User: The target is an HTH cro/C1-type domain-containing protein from Pedobacter, possibly just one domain of it, and the binder is a nanobody. Where do they meet?

Target sequence: MSKNKILTELSPEEIANAYVLPTSLTNDEQKSANQELASARSKRRNEMSDGKRLYNSLMLLKARLEDYVNSSIYKADFTFGYFLQEYLQLQNKKQKEFAKEINVNASVLNQYIHEHRVPNENIFIRFEIHSGEHIKAVDLLRLVDKEKEYQISHDLDLRKREAQNVSKKLEFAF

Starting nanobody: DVQLQESGGGLVQAGGSLRLSCAASGSISSFSTVGWWRQAPGKEREFVARIGPGRSPFLADSVKGRFTISIDSAENTLALQMNRLKPEDTAVYYCFARRLGSYWGQGTQVTVSS

Backbone model:
């Protein structure tokens, strides 16, 4: 009963490695084979767990981006640089490594992250492709455009300067 | 169209302090990002710190705990307080600002002697 219960609860490989070869293995050889099988199973479980954790983190970042760009709210901290840095952190990836992977100068990528530059559509498309089509280039465009919309609405110096170029306002007399 | 003017650079002994200021020709609170980069001889410009209106400061790891960045809205200036200075902090420090466009200051020299 105990042996049959163990055999039915184990995978075919475990059965083959543990007890199915009774005439060819010593006790030490069987222990070594069992240790090798257990190590292989633990390694596979860890790899699947890491892959699932990465996918879940990417989906959370995707959702944060989508929720933000579809909202009417402006958050000054939600820059392209912020989302790019979050994307690298969820992968434990260094800037130089990512710069190579998307064929961008590392100094330029650093300027995107630290908000000196804002990229164009070519970088948005490379980001989308790199993410496995999960982070959408159009959402990255919308992200950058939310900042532009905010600046147009709130840059009083620009508004003053451009007002000097407008000699007449449309007026209505109803 | 935006002019940025740094001040407060100079020579200081290791362990000393300096305070850099950056004055802007427009309202400094109109920028989404303002901050500091630095360039040592023979090296590329490197990020030091950034801030924006209503935003928390963000500092490079190499200066965290030693440098503080702030906006003085009343004076319309950006400041960088640099404490416990090291010889490796020797560089030209550039003020930068970004809104629709990006702008650099002319730079101010900071030299830290050992």
């Amino acid at each position: 009963m105990s042996k049959n219960k163990i055999l039915t609860e184990l995978s075919p490989e475990e059965i083959a490695n543990a007890y199915v070869l009774p005439t060819s293995l010593t006790n030490d050889e069987q222990k070594s084979a069992n240790q090798e099988l257990a190590s292989a199973r633990s390694k596979r479980r860890n790899e699947m767990s890491d892959g699932k954790r990465l996918y879940n983190s990417l989906m959370l970042l995707k959702a944060r981006l989508e929720d933000y760009v579809n909202s009417s709210i402006y958050k000054a901290d939600f820059t392209f640089g912020y989302f790019l840095q979050e994307y690298l952190q969820l992968q434990n990836k260094k800037q130089k490594e990512f710069a190579k992977e998307i064929n961008v100068n590392a100094s330029v990528l650093n300027q995107y992250i630290h908000e000196h530059r804002v990229p164009n559509e070519n970088i948005f498309i490379r980001f989308e492709i790199h993410s496995g089509e999960h982070i959408k280039a159009v959402d990255l465009l919308r992200l950058v455009d939310k900042e532009k919309e905010y600046q147009i609405s709130h840059d009083l110096d620009l508004r003053k300067r451009e007002a000097q170029n407008v000699s007449k306002k449309l007026e209505f007399a109803f | 169209d935006v002019q940025l003017q740094e001040s407060g650079g100079g020579l200081v002994q290791a362990g000393g302090s300096l305070r850099l200021s950056c004055a802007a020709s427009g309202s400094i609170s109109s920028f989404s990002t303002v901050g500091w980069w630095r360039q040592a001889p023979g090296k590329e410009r490197e990020f030091v710190a950034r801030i924006g209106p209503g935003r928390s400061p963000f500092l490079a790891d190499s200066v965290k705990g030693r440098f503080t960045i702030s906006i003085d809205s009343a004076e319309n200036t950006l400041a960088l307080q640099m404490n416990r200075l090291k010889p490796e902090d020797t560089a030209v420090y550039y003020c930068f600002a970004r809104r629709l466009g990006s702008y650099w200051g002319q730079g101010t020299q900071v030299t830290v002697s050992s």

Advisor: The target's site spans loops holding Tyr74, Ala76, Asp77 and Glu115 to Val118, the neighbouring helical His114, and a mostly helical stretch from Glu147 to Arg161. The nanobody meets it with all three CDRs and part of its framework. Numbering is sequential along each chain, not by an antibody scheme. All structures and binding changes here are computed predictions, not measurements.

User: What happens with p.Gly26Val in CDR1 and p.Phe58Lys in CDR2?

Advisor: The predicted effect is neutral. Position 26 only grazes target Asp157 either way. Lys58 replaces ring packing against target His114 with hydrogen bonds to His114 and Gln85, while binder Arg50 loses its hold on His114. Gains and losses may cancel, and the starting design stays.

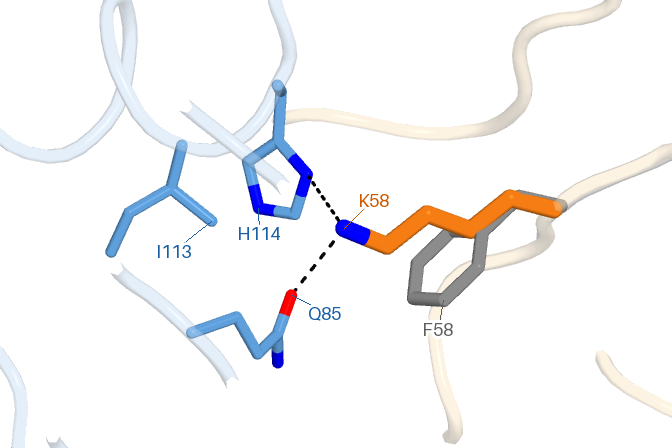
Close-up of p.Phe58Lys with target Gln85, Ile113 and His114, showing the old side chain in gray, the new in orange and target residues in blue. In every panel, a dashed line is a polar contact in that particular model; some don't hold up in repeat predictions, and the text doesn't count them.

User: What about p.Arg55Phe in CDR2?

Advisor: It is expected to reduce affinity sharply. Arg55 forms salt bridges with target Asp77 and Glu115 and a hydrogen bond to the Ala76 backbone. Phenylalanine can supply neither kind of bond, a likely reason that no reliable binding pose emerges.

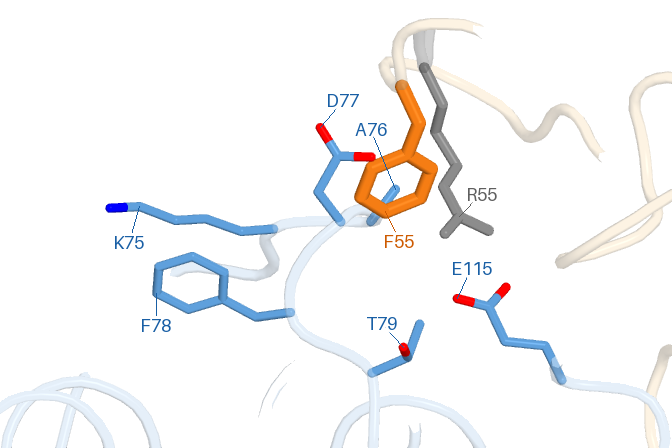
The p.Arg55Phe variant laid onto the earlier design's pose, near target Ala76, Asp77 and Glu115.

User: And p.Ser102Asn in CDR3?

Advisor: The predicted effect is strongly negative. Asn102 keeps serine's hydrogen bond to the backbone of target His116, but binder Arg98 stops packing against that histidine and binder Trp104 loses its hydrogen bond to it. The larger side chain may unsettle its neighbours.

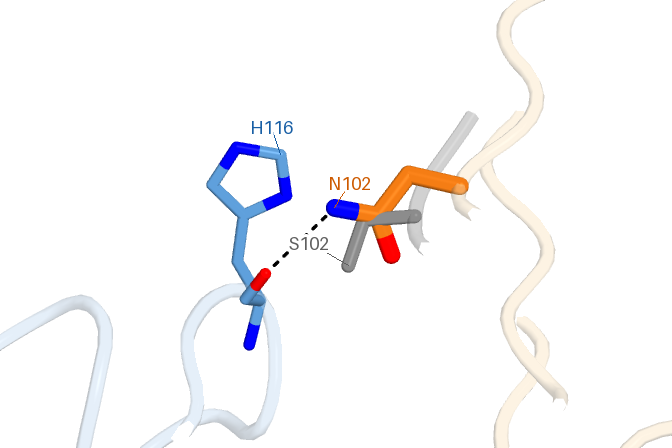
Close-up of p.Ser102Asn with target His116.

User: How does p.Arg98Ile in CDR3 fare?

Advisor: A large drop in affinity is expected, and the complex cannot be modelled with confidence. Arg98 bonds to the backbone of target Glu115, lies against His116 and forms a salt bridge with Glu147. Isoleucine probably lacks the reach and charge to link these parts of the site.

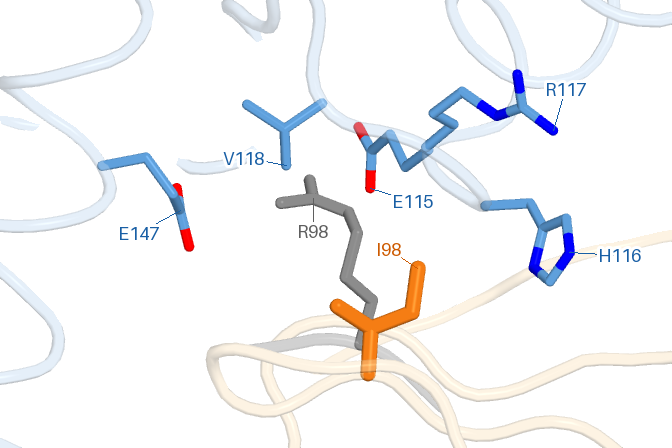
Close-up of p.Arg98Ile with target Glu115, His116 and Glu147.

User: What does p.Leu100Lys in CDR3 do?

Advisor: Its predicted effect is negative. Leu100 rests against target Lys148 and Gln151, whereas lysine only brushes Gln151. Binder Arg99 also loses its salt bridge to target Asp155. A positive charge may be unwelcome so near Lys148.

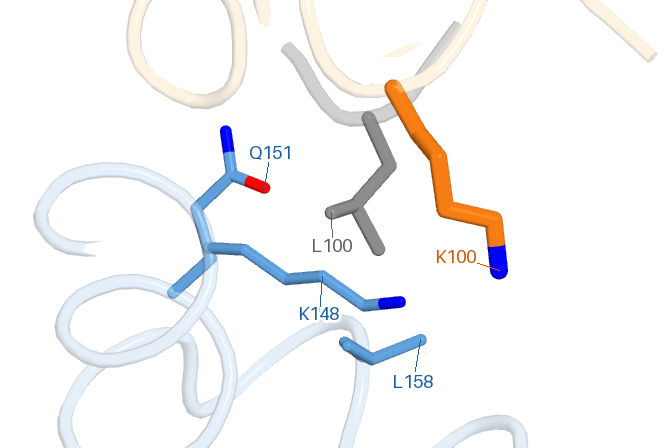
Close-up of p.Leu100Lys with target Lys148, Gln151 and Leu158.

User: What about p.Arg55Ser?

Advisor: This mutation is expected to reduce affinity greatly, again leaving no dependable pose. Serine is polar, but short and uncharged, so it cannot replace the salt bridges to target Asp77 and Glu115. Together with the phenylalanine variant, this suggests that a long, positive side chain matters here.

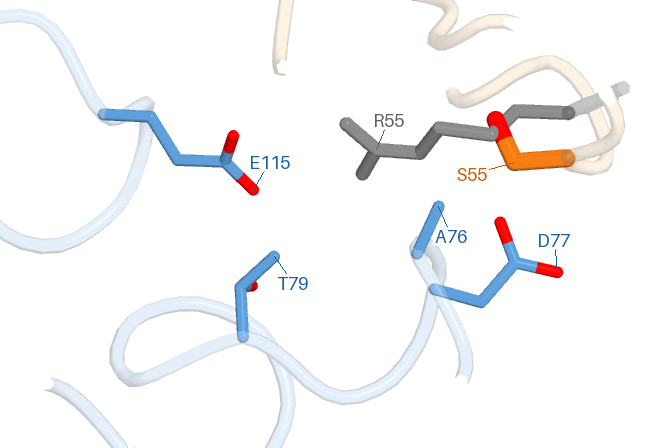
Close-up of p.Arg55Ser with target Ala76, Asp77 and Glu115.

User: And p.Ser102His?

Advisor: The predicted effect is negative, though milder than with asparagine. The ring packs against target His116 and Arg117 but gives up the hydrogen bond to the His116 backbone. New contacts elsewhere, including binder Ser32 to target Gln151, do not compensate. Both substitutions suggest that a small residue fits best.

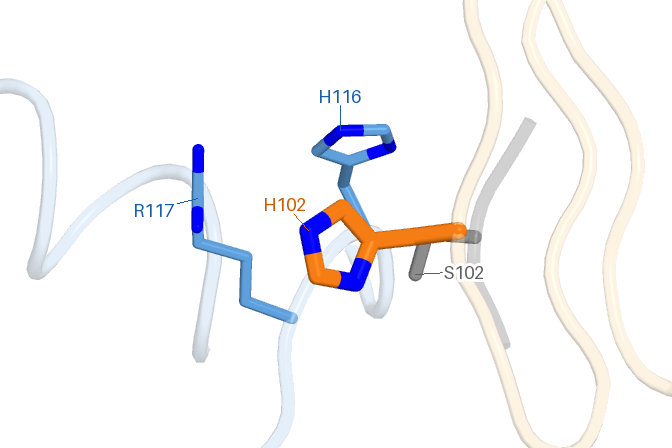
Close-up of p.Ser102His with target His116 and Arg117.

User: What comes of p.Ser30Gln in CDR1?

Advisor: Predicted affinity is essentially unchanged. Ser30 only skims target Gln151, Asp155 and Asp157, while glutamine packs against Asp155 and bonds to the backbones of Asp155 and Leu156. The contacts don't explain why this brings no gain, and the mutation is not kept.

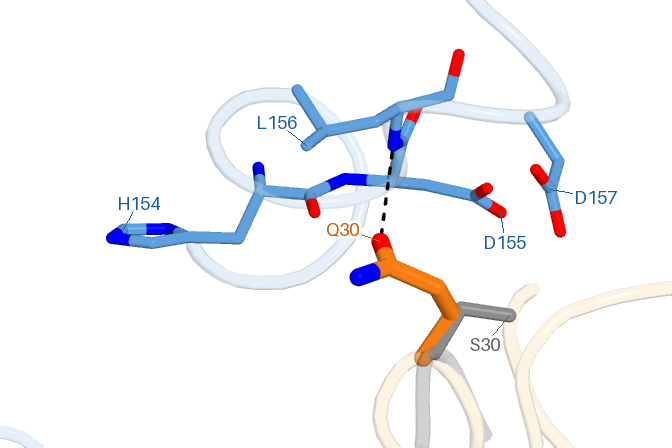
Close-up of p.Ser30Gln with target Asp155, Leu156 and Asp157.

User: How about p.Thr33His in CDR1?

Advisor: The predicted effect is heavily negative. Thr33 sits against target Glu115 and hydrogen bonds to it, whereas the histidine variant finds no convincing pose. A ring may be too bulky where binder Arg50 and Arg55 converge on the same glutamate.

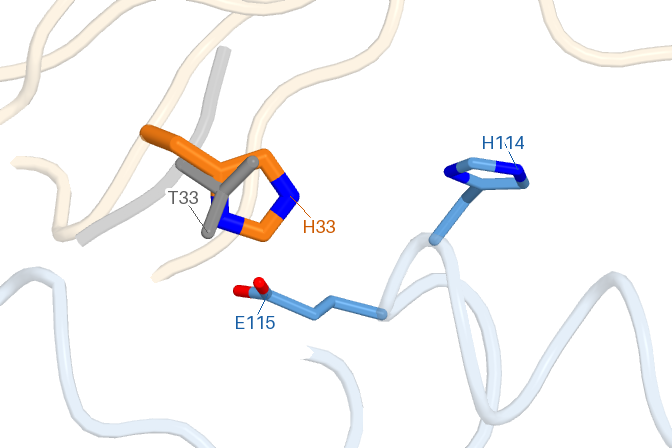
Close-up of p.Thr33His with target His114 and Glu115.

User: What if p.Ser32Asn in CDR1 is combined with p.Phe58Lys?

Advisor: The pair is expected to enhance affinity and becomes the best design so far. Asn32 keeps serine's hydrogen bond to target Glu147, packs against it and adds a bond to Tyr74. Lys58 again bonds to target Gln85 and His114. Binder Phe96 and Ser102 gain packing on target His116, while binder Arg50 loses some contacts. The earlier neutral variant with Lys58 hints that the amide at 32 helps, but neither mutation appears alone.

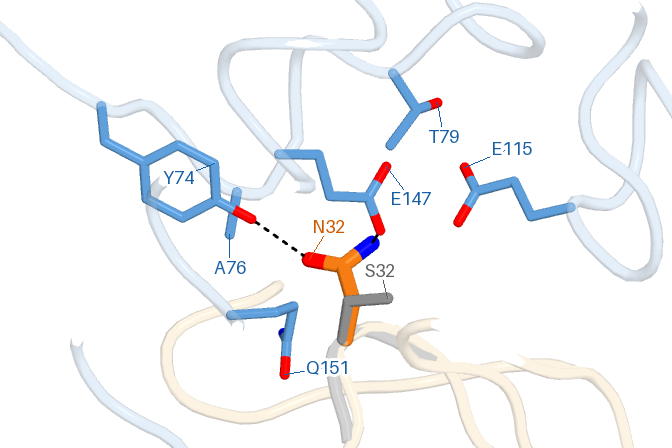
Close-up of p.Ser32Asn with target Tyr74, Glu147 and Gln151.

User: On that design, what do p.Phe31Thr in CDR1 and p.Arg99Glu in CDR3 do?

Advisor: Their predicted effect is strongly negative. Position 31 has no lasting target contact either way. Arg99 pairs with target Asp155 but sits near the like-charged Arg161; glutamate reverses this, pairing with Arg161 and approaching Asp155. Repulsion from Asp155 could be responsible, as could a reshaped CDR1, and the two cannot be separated.

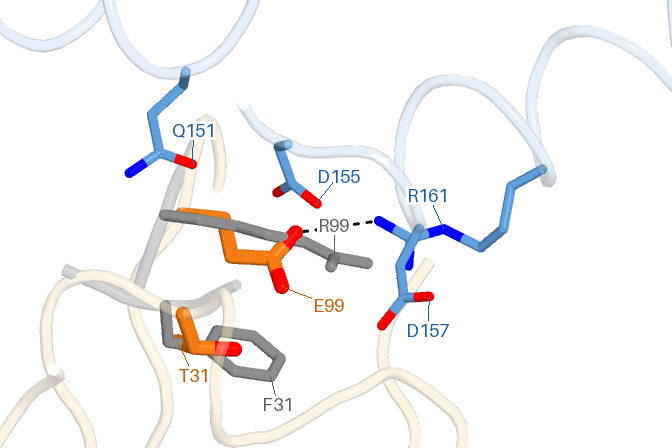
Close-up of p.Arg99Glu and p.Phe31Thr with target Gln151, Asp155, Asp157 and Arg161.

User: And p.Leu100Thr?

Advisor: No real change in affinity is expected, so leucine stays. Threonine gives up the packing against target Lys148 and Gln151, keeping only a faint touch on Lys148, while binder Asn32 picks up Gln151. Since that packing seems dispensable, lysine's earlier penalty may owe more to its charge.

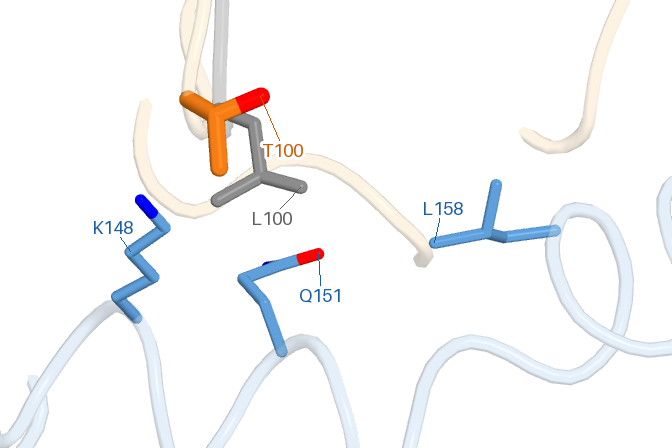
Close-up of p.Leu100Thr with target Lys148, Gln151 and Leu158.

User: What about p.Ser30His, p.Arg98His and p.Leu100Ile together?

Advisor: They are expected to reduce affinity severely, with no trustworthy pose. Ser30 has only glancing contacts, and Leu100's packing appears replaceable. Suspicion therefore falls on losing Arg98's bonds to target Glu115 and Glu147, since histidine is shorter and mostly uncharged, though this variant cannot prove it.

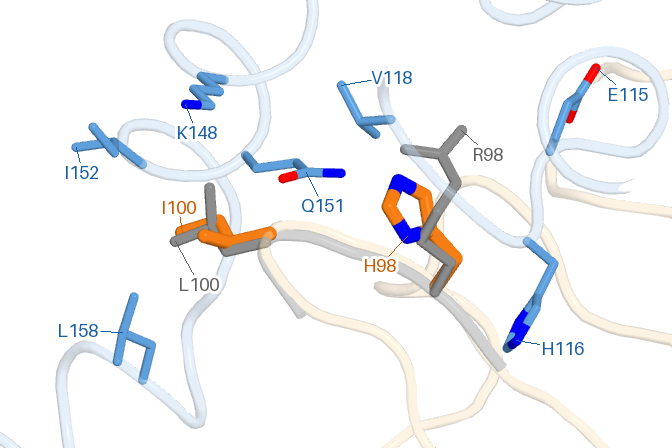
Close-up of p.Arg98His and p.Leu100Ile with target Glu115, His116, Lys148 and Gln151.

User: How does p.Phe96Thr in CDR3 fare?

Advisor: The predicted effect is positive, making this the best design so far. Threonine packs against target His116, as phenylalanine does. Binder Trp37 now does so too, and binder Arg50 regains its packing on target Glu115, although binder Leu100 slips off target Gln151. The smaller side chain may let its neighbours settle closer.

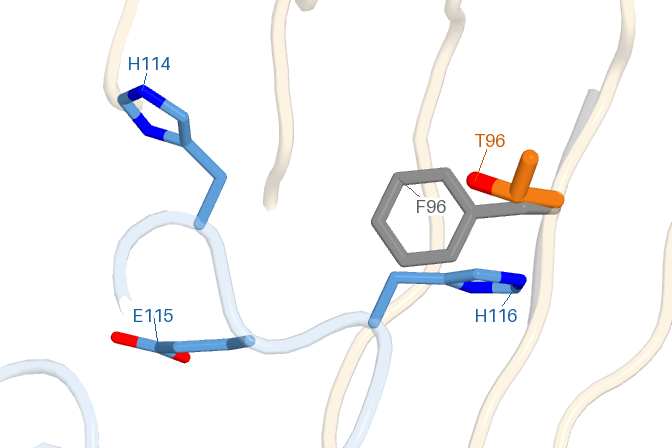
Close-up of p.Phe96Thr with target His114, Glu115 and His116.

User: What does adding p.Gly26Val and p.Leu100Ile do?

Advisor: Affinity is expected to stay about level, and neither mutation is kept. Glycine's slight contact with target Asp157 disappears with valine, and isoleucine trades packing on target Lys148 for a light touch on Gln151. Both positions seem tolerant of these changes.

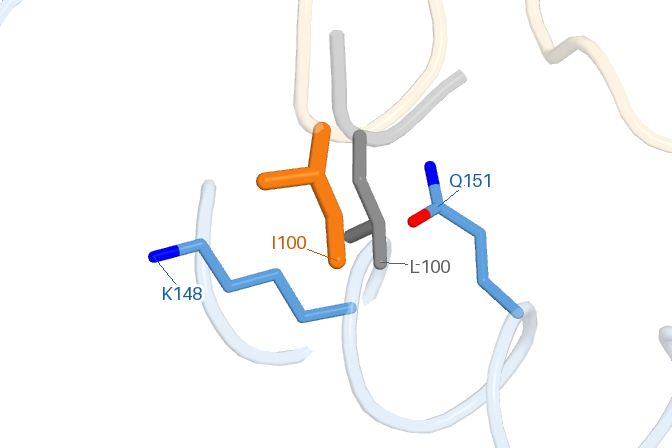
Close-up of p.Leu100Ile with target Lys148 and Gln151.

User: And p.Ser27Pro in CDR1 with p.Arg98Gly?

Advisor: The predicted effect is strongly negative, and the pose becomes uncertain. Ser27's backbone hydrogen bonds to target Asp157, and proline has no backbone NH to donate. Glycine removes the side chain that lies along target Glu115 to Val118 and pairs with Glu147. Either could hurt, though replacing Arg98 alone is already predicted to be costly.

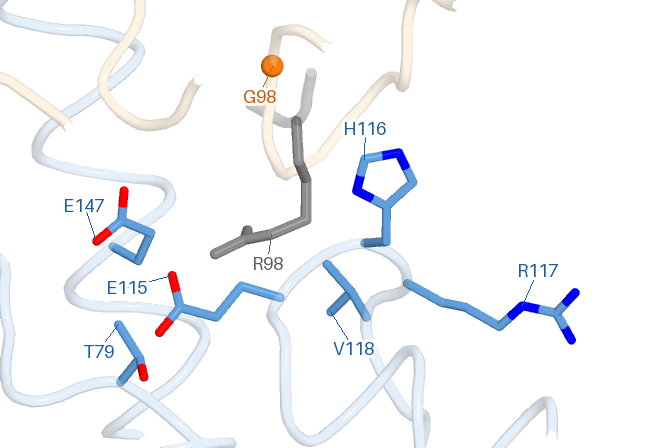
Close-up of p.Arg98Gly with target Glu115, His116, Arg117, Val118 and Glu147.

User: What about p.Gly26Val, p.Ser30Asn and p.Arg99Gly together?

Advisor: This variant is expected to enhance affinity and becomes the best design so far. Val26 now packs against target Asp157. Asn30 exchanges a backbone bond to target Gln151 for hydrogen bonds to Asp155 and Asp157. Gly99 gives up the Asp155 salt bridge but also removes the positive charge near target Arg161. Binder Leu100 gains packing and a backbone bond with target Gln151, while binder Asn32 loses its bond to target Glu147. Engaging the aspartates without repelling Arg161 may be the benefit, but no single mutation can take the credit.

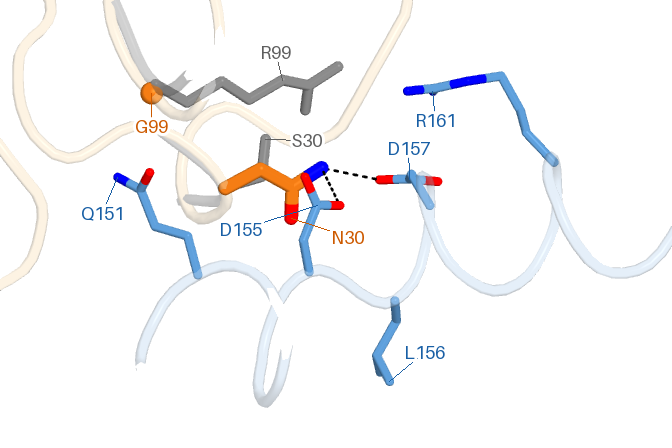
Close-up of p.Ser30Asn and p.Arg99Gly with target Gln151, Asp155, Asp157 and Arg161.

User: And p.Val26Arg?

Advisor: The predicted effect is neutral, so valine stays. Arginine swaps packing on target Asp157 for packing on Arg161, where like-charge repulsion may offset the new contact.

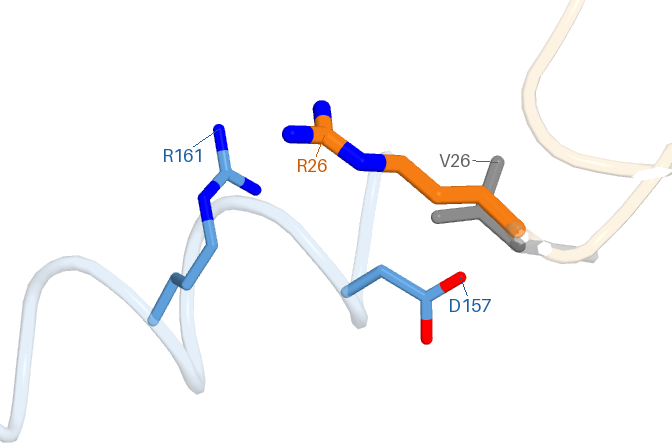
Close-up of p.Val26Arg with target Asp157 and Arg161.

User: Which design is best overall?

Advisor: The one carrying p.Gly26Val, p.Ser30Asn, p.Ser32Asn, p.Phe58Lys, p.Phe96Thr and p.Arg99Gly. Its predicted affinity is far better than the starting design's, and its interface is modelled with confidence.

Final nanobody: DVQLQESGGGLVQAGGSLRLSCAASVSISNFNTVGWWRQAPGKEREFVARIGPGRSPKLADSVKGRFTISIDSAENTLALQMNRLKPEDTAVYYCTARGLGSYWGQGTQVTVSS

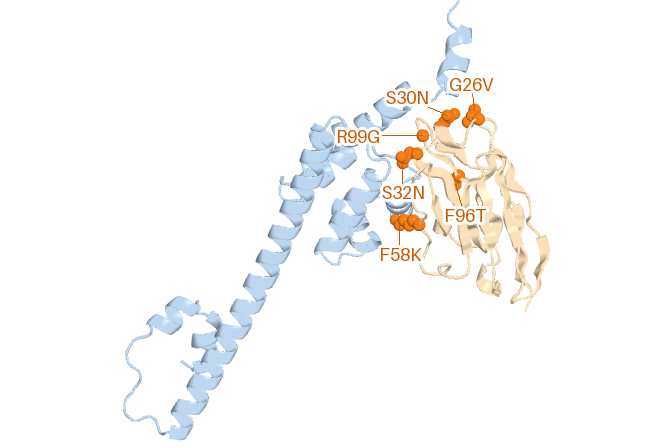
The whole final complex, with the target in pale blue, the binder in pale orange and side chains that differ from the start as orange spheres.

User: So what does this target want from a binder?

Advisor: The predictions favor long, positive side chains facing its acidic centre: binder Arg55 for target Asp77 and Glu115, and binder Arg98 for the Glu115 backbone and Glu147. Binder Thr33 and Arg50 also hold Glu115.

Around target His114 and His116, they favor compact residues at binder positions 96 and 102, threonine and serine respectively. The framework aromatics Trp37, Phe47 and Trp104 pack here too, though no variant tests them.

As parts of combinations, they favor binder Asn32 near target Tyr74, binder Lys58 beside target His114, and binder Asn30 with Gly99 by target Asp155 and Asp157. Binder position 26 is permissive, and position 100 accepts the uncharged residues tried.

They argue against replacing binder Arg55 or Arg98, enlarging Thr33 or Ser102, putting lysine at 100 and, less certainly, putting glutamate at 99.